# Shaping a minibinder against a Catenuloplanes CdiI domain

A tryptophan sits on one helix of the target, offering its broad ring in a site that mixes nonpolar and charged side chains. The target is a CdiI immunity protein domain-containing protein from Catenuloplanes, and its partner is a 63-residue minibinder. All structures and binding effects here are computed, not measured in a laboratory.

Target sequence: MDREEMRAHFTERLRTWREEIMTKPDWEAVRDFMGEFVHDWGGEDEFRAELHRAMRPDPWRMGYLLRSFEAFMADPPRDGTLAWLVEGYGNWGVDYGTDEKYIEILGYLLRILREEYAAVEAERQACG

Starting binder: MTDKELFKTLSFLFEKVDKAKKKSDASPDQSDEKHIKRNRILYRSQSAKIIAYLKLLGVDLSN

Computed backbone of the complex, before any changes:
């Protein structure tokens, strides 16, 4: 397989990989985020550093996560899913938890995610 | 790195990322949280390598 054929082959693999990401439910993107970045919470500074490090090599995938998280928060479910995401996958203990409290926590995390994404995008533009 | 090595490396990385995703998705119970985290971290690591090798190959990432 020559170089041109390899580029075509892996361009198609990238497209299907991205389509898999785009067809998943928004709650699944938030679930995976909570398990990956929040479960072993070590404070806001560590969280920002981990996000920044994850975003630098692959801003497309993390940008799509941000869009999915925004869409999820536009109409959050009230069926116990929020408790499951925050306390289960996020390992974030909440005394007398309510959906309003979980929305507040997720909104805080989303704000930080948005800030770090903007910072990474600014770095990329500055570097050219 | 030869074209054969690059093809083999990218093919292997895509296979590993698929496996890590499947293992992460197969955990239906919150009690397996550390296993889920481990597979998500592995997915992140392999994804970053895929992007690096796609850039080396010259694949357009803007789409």
């Amino acid at each position: 397989m020559d170089r041109e054929e390899m580029r075509a082959h892996f361009t198609e693999r990238l497209r299907t990989w991205r389509e898999e990401i785009m067809t998943k439910p928004d709650w699944e993107a938030v679930r995976d985020f909570m398990g990956e970045f929040v479960h072993d919470w070590g404070g806001e500074d560590e969280f920002r550093a981990e996000l920044h490090r994850a975003m630098r090599p692959d801003p497309w995938r993390m940008g799509y996560l941000l869009r999915s998280f925004e869409a999820f928060m536009a109409d959050p479910p009230r069926d116990g899913t929020l408790a499951w995401l925050v306390e289960g996958y996020g390992n974030w203990g909440v005394d007398y938890g309510t959906d309003e409290k979980y929305i507040e926590i997720l909104g805080y995390l989303l704000r930080i995610l948005r800030e770090e994404y903007a910072a990474v995008e600014a770095e990329r533009q500055a570097c050219g | 790195m030869t074209d054969k090595e690059l093809f083999k490396t990218l093919s292997f990385l895509f296979e590993k990322v698929d496996k890590a995703k499947k293992k992460s998705d197969a955990s239906p119970d919150q009690s397996d949280e550390k296993h889920i985290k481990r597979n998500r971290i592995l997915y992140r690591s392999q994804s970053a390598k895929i992007i690096a090798y796609l850039k080396l190959l010259g694949v357009d990432l803007s789409n």

Each trial edits the best design so far, and its edits are carried forward only if predicted binding improves.

## 1. Asp3Tyr, Asp25Arg and Tyr43Gln

Binder Asp3 and Asp25 form salt bridges with target Arg3 and Arg31, while binder Tyr43 hydrogen-bonds to target Trp17. What happens when all three change?

Result: Predicted affinity falls sharply, and no reliable complex emerges. Removing two charge pairs and an aromatic contact could explain this, though no single edit can be blamed.

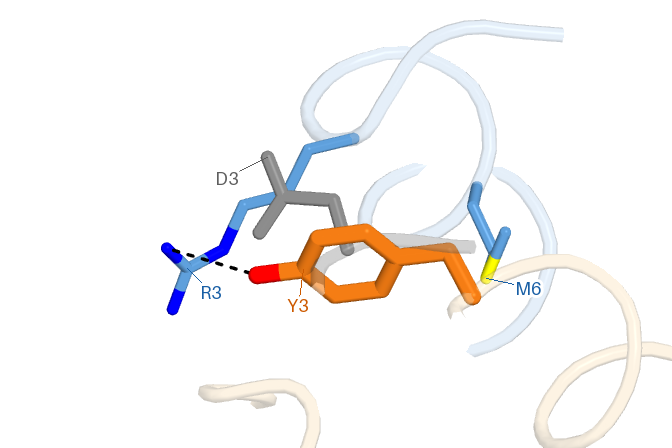
Asp3Tyr beside target Arg3 and Met6, with the old side chain gray, the new one orange and target residues blue. These views use one predicted model apiece and draw its polar contacts as dashes; a bond that most other predictions lack is treated as absent in the text.

## 2. Phe7Asn, Leu10Phe and Leu56Trp

On the binder's first helix, Phe7 and Leu10 both meet target Phe10, and Phe7 also reaches target Met1 and Met6. Binder Leu56 grazes target Arg3. How does a different mix of size and polarity fare?

Result: Predicted binding is far weaker, and the binder's placement becomes uncertain. Asparagine probably suits this oily patch poorly, and the larger rings may crowd their neighbours.

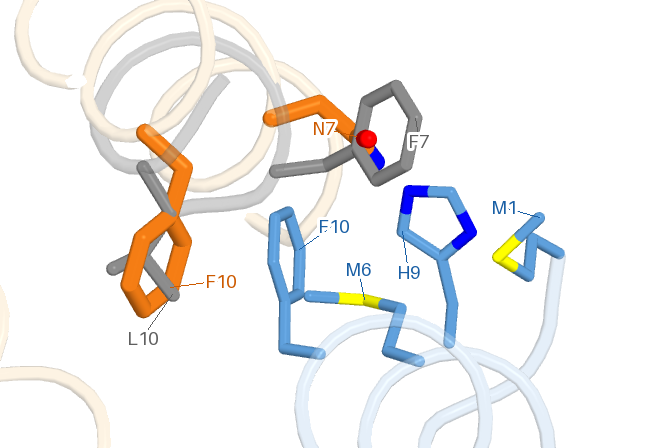
Phe7Asn and Leu10Phe, laid onto the earlier pose, with target Met1, Met6, His9 and Phe10.

## 3. Glu33Ser

Early in the binder's second helix, Glu33 lies against target Gly88. What does a short, neutral side chain do here?

Result: Predicted affinity rises, and the edit is kept. Serine hydrogen-bonds to target His39 and touches target Tyr89, suggesting that a compact polar group fits this corner better than a long acid.

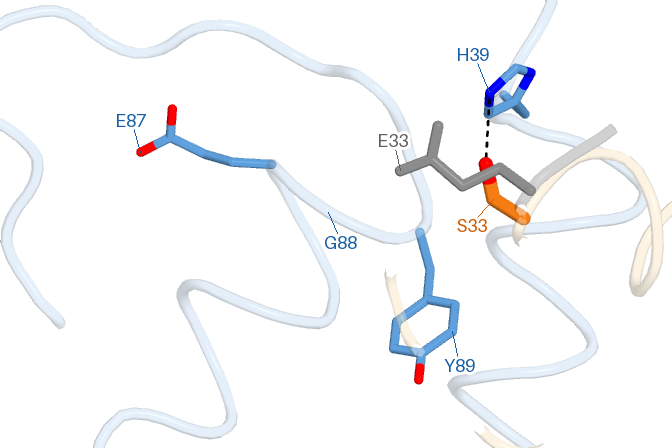
Glu33Ser with target His39, Glu87, Gly88 and Tyr89.

## 4. Ser33Met, Tyr43Pro and Leu61Phe

Binder Ser33, Tyr43 and the loop backbone at Leu61 hydrogen-bond to target His39, Trp17 and Arg18, respectively. What follows from three nonpolar replacements?

Result: Predicted binding is much weaker. The binder shifts, with methionine meeting target Trp84 and Gly88, phenylalanine meeting target Leu14 and Asp58, and proline finding no lasting partner. The lost hydrogen bonds may matter, as may proline's tendency to disrupt a helix.

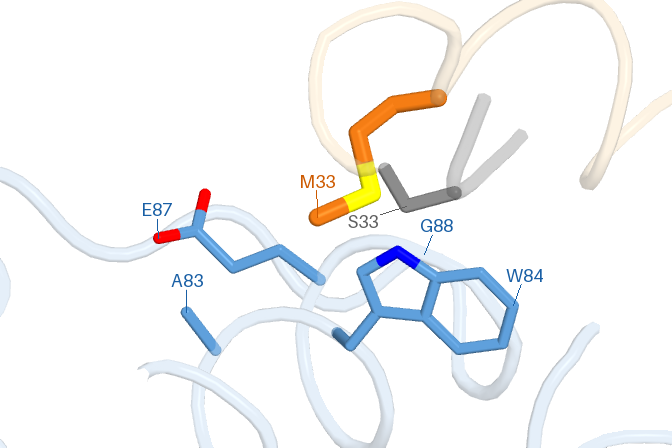
Ser33Met, with the old binder laid onto the new pose, near target Ala83, Trp84, Glu87 and Gly88.

## 5. Pro28Ile

Late in the first helix, binder Pro28 only brushes target Tyr89. How does isoleucine compare?

Result: Predicted binding is stronger, so Ile28 joins Ser33. It rests against target Arg31 and Tyr89, and its backbone hydrogen-bonds to that tyrosine. The gain plausibly reflects added nonpolar surface and a backbone freed from proline's ring.

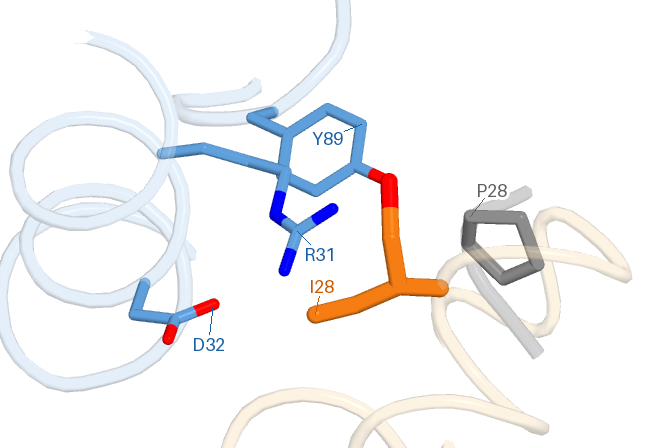
Pro28Ile, with the old binder laid onto the new pose, near target Arg31, Asp32 and Tyr89.

## 6. Ser31Arg

Binder Ser31, in the loop between the helices, has no regular partner on the target. What does a long, positive side chain change?

Result: Predicted affinity falls. Arginine merely skims target Trp84, while binder Tyr43 loses its hydrogen bond to target Trp17 and binder Arg44 its salt bridge to target Glu50. Contacts gained elsewhere apparently do not compensate.

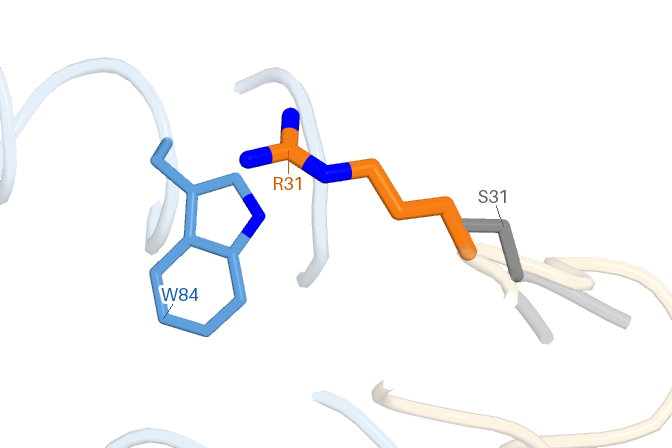
Ser31Arg beside target Trp84.

## 7. Lys37Phe, Tyr43Trp and Leu54Ala

Along the second helix, binder Lys37 pairs with target Glu50, Tyr43 contacts target Trp17 and Arg61, and Leu54 covers target Phe10 and Leu14. Where do two new rings and an alanine lead?

Result: Predicted affinity falls steeply, leaving no dependable bound arrangement. Possible causes include a ring among acidic residues, crowding by tryptophan and a gap left by leucine.

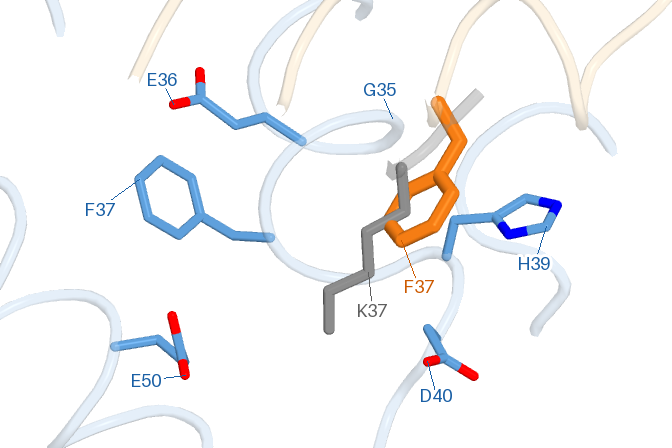
Lys37Phe with target Gly35, Glu36, Phe37, His39, Asp40 and Glu50.

## 8. Ser47Leu

Binder Ser47, on the second helix, sits against target Trp17. What if that ring meets leucine instead?

Result: Predicted binding is weaker. Leucine reaches target Trp17 and Arg61, but binder Tyr43 loses its hydrogen bond to the first and its contact with the second. The extra bulk seems to displace this neighbour one helical turn away.

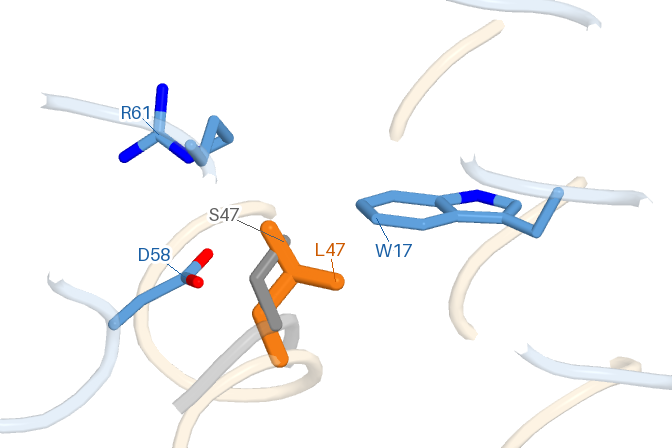
Ser47Leu with target Trp17, Asp58 and Arg61.

## 9. Asp3Glu, Ser33Glu and Arg44Lys

Binder Asp3 pairs with target Arg3, Ser33 now only grazes target His39, and Arg44 bridges target Glu36 and Glu50. How do two charge-preserving swaps and a reversion fare?

Result: There is a large fall in predicted affinity. Binder Glu3 keeps its salt bridge, Glu33 returns to target Gly88, and Lys44 retains a salt bridge only to target Glu50. Undoing trial 3 may contribute, as may losing arginine's broad charged tip.

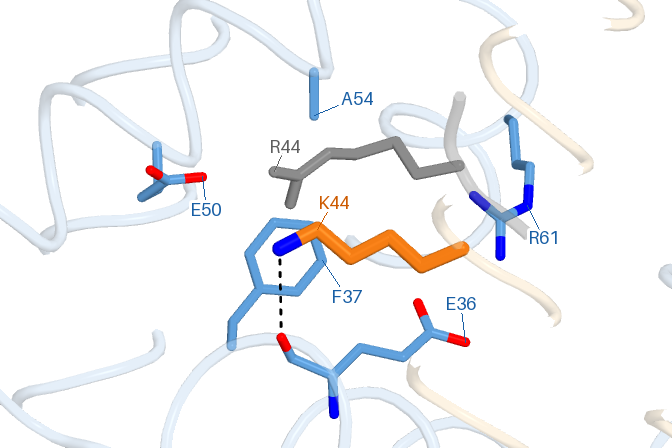
Arg44Lys with target Glu36, Phe37, Glu50, Ala54 and Arg61.

## 10. Ala48Leu

On the second helix, binder Ala48 touches Pro57 in a target loop. Does size matter here?

Result: Predicted affinity is essentially unchanged, and alanine stays. Leucine touches the same proline, so its added carbons appear to find little more to hold.

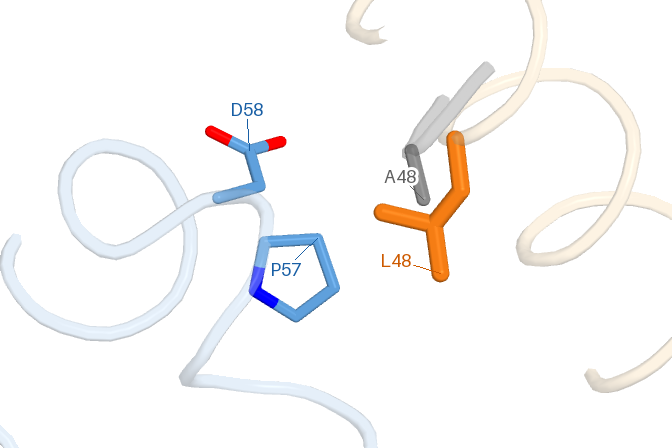
Ala48Leu with target Pro57 and Asp58.

## 11. Leu10Gln

Binder Leu10 leans on the ring of target Phe10. What does a polar side chain of similar size do?

Result: Predicted binding is far weaker. Glutamine still touches the ring, but burying an amide probably costs hydrogen bonds to water that phenylalanine cannot replace. Salt bridges from binder Asp18 and Asp25 also disappear.

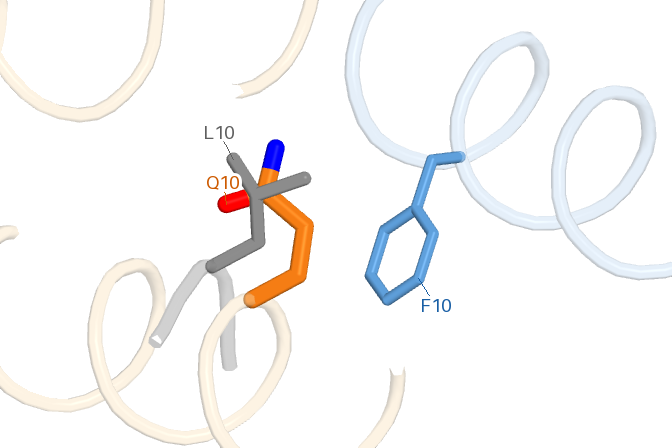
Leu10Gln beside target Phe10.

## 12. Asp3Ala

Near the binder's amino terminus, Asp3 pairs with target Arg3 and touches target Met6. What happens with only a methyl group here?

Result: Predicted affinity falls. Alanine forms no salt bridge and scarcely reaches the methionine, which suggests that the acid contributes even at this end of the interface.

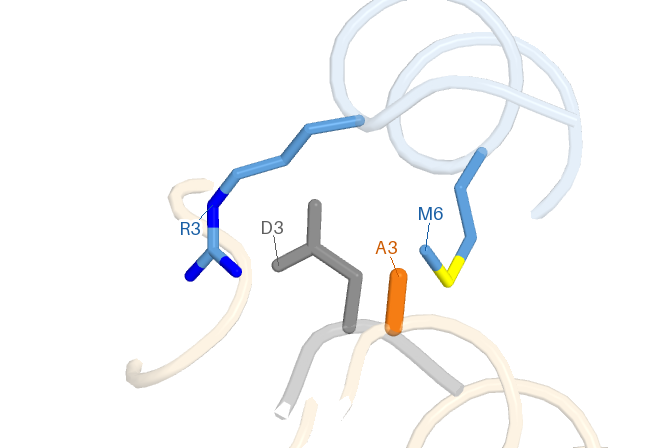
Asp3Ala with target Arg3 and Met6.

## 13. Ser24Leu, Ser27Ala and Arg40Lys

Binder Ser24 and Ser27, on the first helix, make no lasting target contact. Binder Arg40 pairs with target Asp32 and Glu36 and lies near target Arg61. How do these three edits play out?

Result: Predicted affinity rises, and all three enter the best design so far. Lys40 pairs with target Glu50 and hydrogen-bonds to the backbone of target Glu36. Leu24 just brushes that same Glu36, and Ala27 stays clear of the target. Less repulsion from target Arg61 and a steadier first helix are both plausible, but this trial cannot separate them.

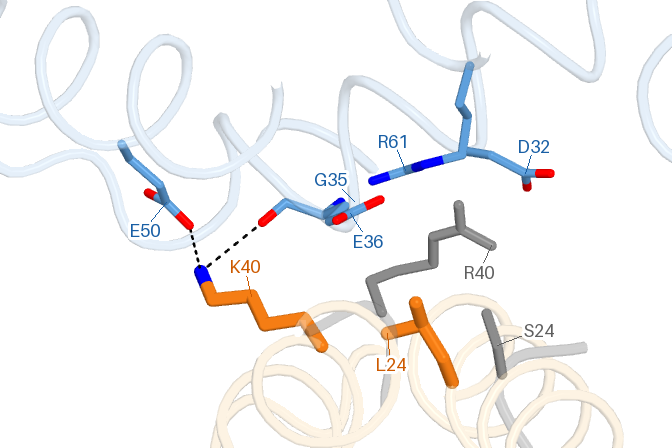
Arg40Lys and Ser24Leu with target Asp32, Gly35, Glu36, Glu50 and Arg61.

## 14. Leu24Gln

Binder Leu24 makes only glancing contact with target Glu36. How does glutamine behave in its place?

Result: Predicted binding is much weaker. Glutamine's contact is just as faint, so it does not explain the outcome. Binder Ile28 loses touch with target Asp32 and Glu36, hinting that leucine helps position this stretch of helix.

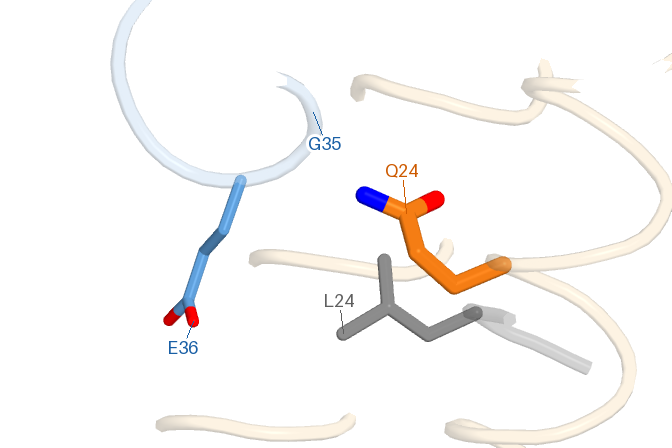
Leu24Gln with target Gly35 and Glu36.

## 15. Ile28Ser, Ala48Asn and Leu54Tyr

Binder Ile28 now nestles among target Asp32, Gly35, Glu36 and Tyr89. Binder Ala48 meets target Pro57, and Leu54 meets target Leu14. What comes of adding polar groups at all three?

Result: Predicted affinity falls greatly, and the binder cannot be placed with confidence. Serine likely gives up isoleucine's snug fit, and tyrosine may be too large for leucine's place.

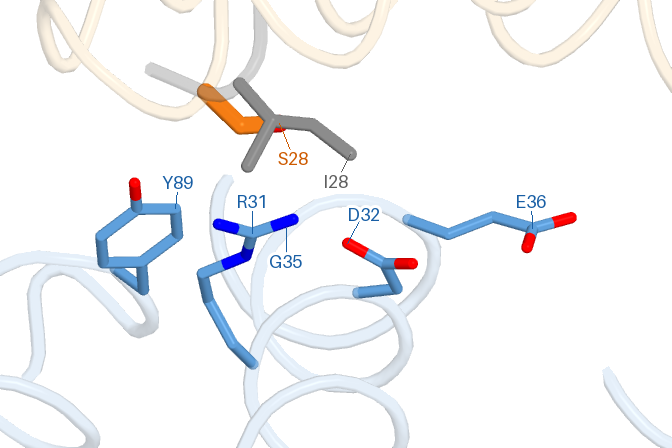
Ile28Ser with target Arg31, Asp32, Gly35, Glu36 and Tyr89.

## 16. Asp3Glu, Phe14Thr and Asp18Gln

Binder Phe14 spans target Phe10, Arg13 and Trp17, while binder Asp3 and Asp18 pair with target Arg3 and Arg13. How does this reworked first helix fare?

Result: Far weaker binding is predicted. Glu3 preserves its salt bridge, but Thr14 reaches only target Arg13, which Gln18 hardly meets. Losing the aromatic contacts and a charge pair is the likeliest explanation.

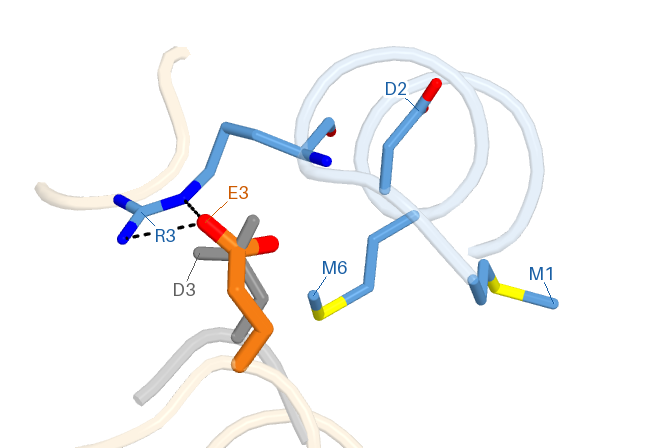
Asp3Glu with target Met1, Asp2, Arg3 and Met6.

## 17. Tyr43Asn

Binder Tyr43 now rests against target Arg61. What happens when a small amide replaces the ring?

Result: Predicted binding is weaker. Asparagine hydrogen-bonds to target Glu36 but leaves the arginine. An aromatic face beside that positive side chain may be worth more than the new bond.

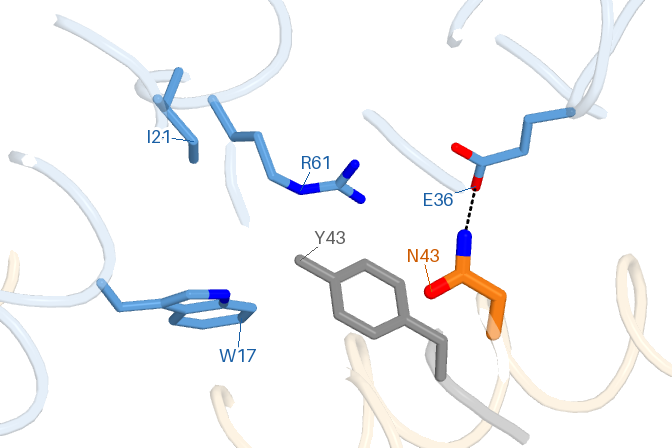
Tyr43Asn with target Trp17, Ile21, Glu36 and Arg61.

## 18. Val17Gly, Lys40Arg and Leu54Phe

Binder Val17 touches target Trp17, Lys40 pairs with target Glu50, and Leu54 meets target Leu14. What follows from removing one side chain and enlarging two?

Result: Predicted affinity falls sharply. Glycine loses the tryptophan, Arg40 pairs with target Asp40 instead, and Phe54 reaches target Phe10, Leu14 and Trp17. Glycine may loosen the first helix, though either other edit could also contribute.

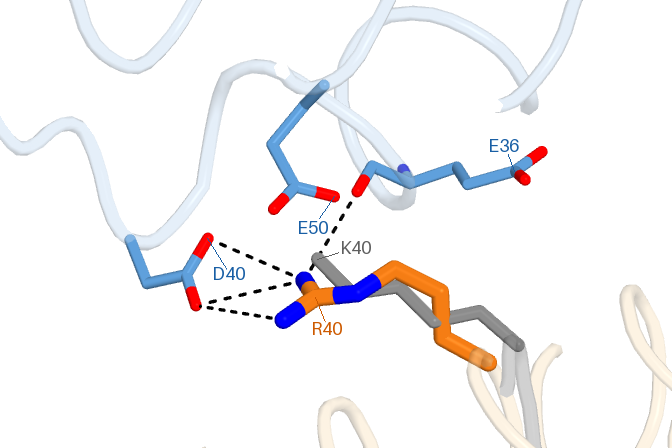
Lys40Arg with target Glu36, Asp40 and Glu50.

## What this target wants from a binder

The overall best design comes from trial 13 and carries Ser24Leu, Ser27Ala, Pro28Ile, Glu33Ser and Arg40Lys. Its predicted binding is far stronger than the starting binder's, and its interface is modelled with confidence.

Final binder: MTDKELFKTLSFLFEKVDKAKKKLDAAIDQSDSKHIKRNKILYRSQSAKIIAYLKLLGVDLSN

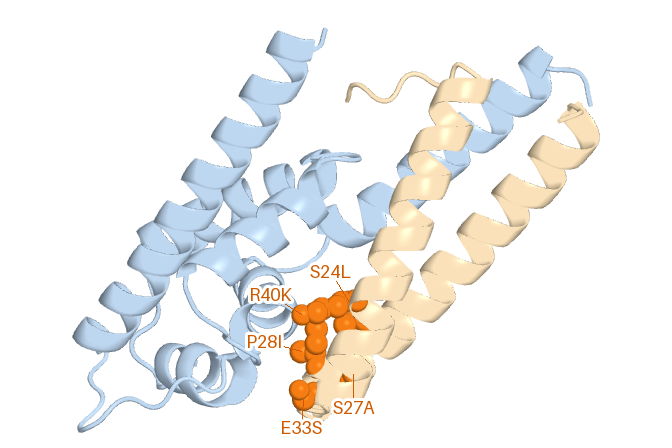
The final complex, with the target pale blue, the binder pale orange and side chains that differ from the start as orange spheres.

The predictions favor nonpolar cover for the target helix bearing Met6, Phe10, Leu14 and Trp17, supplied by binder Phe7, Leu10, Phe14, Val17, Ile50, Leu54 and Leu57. Around it they favor complementary charges: binder Asp3 and Asp18 facing target Arg3 and Arg13, and binder Lys40 and Arg44 facing target Glu36 and Glu50. Of these positions, only 3 and 10 are tested alone.

Elsewhere on the binder, they favor isoleucine at 28 beside target Tyr89, tyrosine at 43 beside target Arg61, leucine at 24, and small serines at 33 and 47. They argue against glutamine at 10 or 24, arginine at 31, added bulk at 47, and removing the acid at 3 or the ring at 43.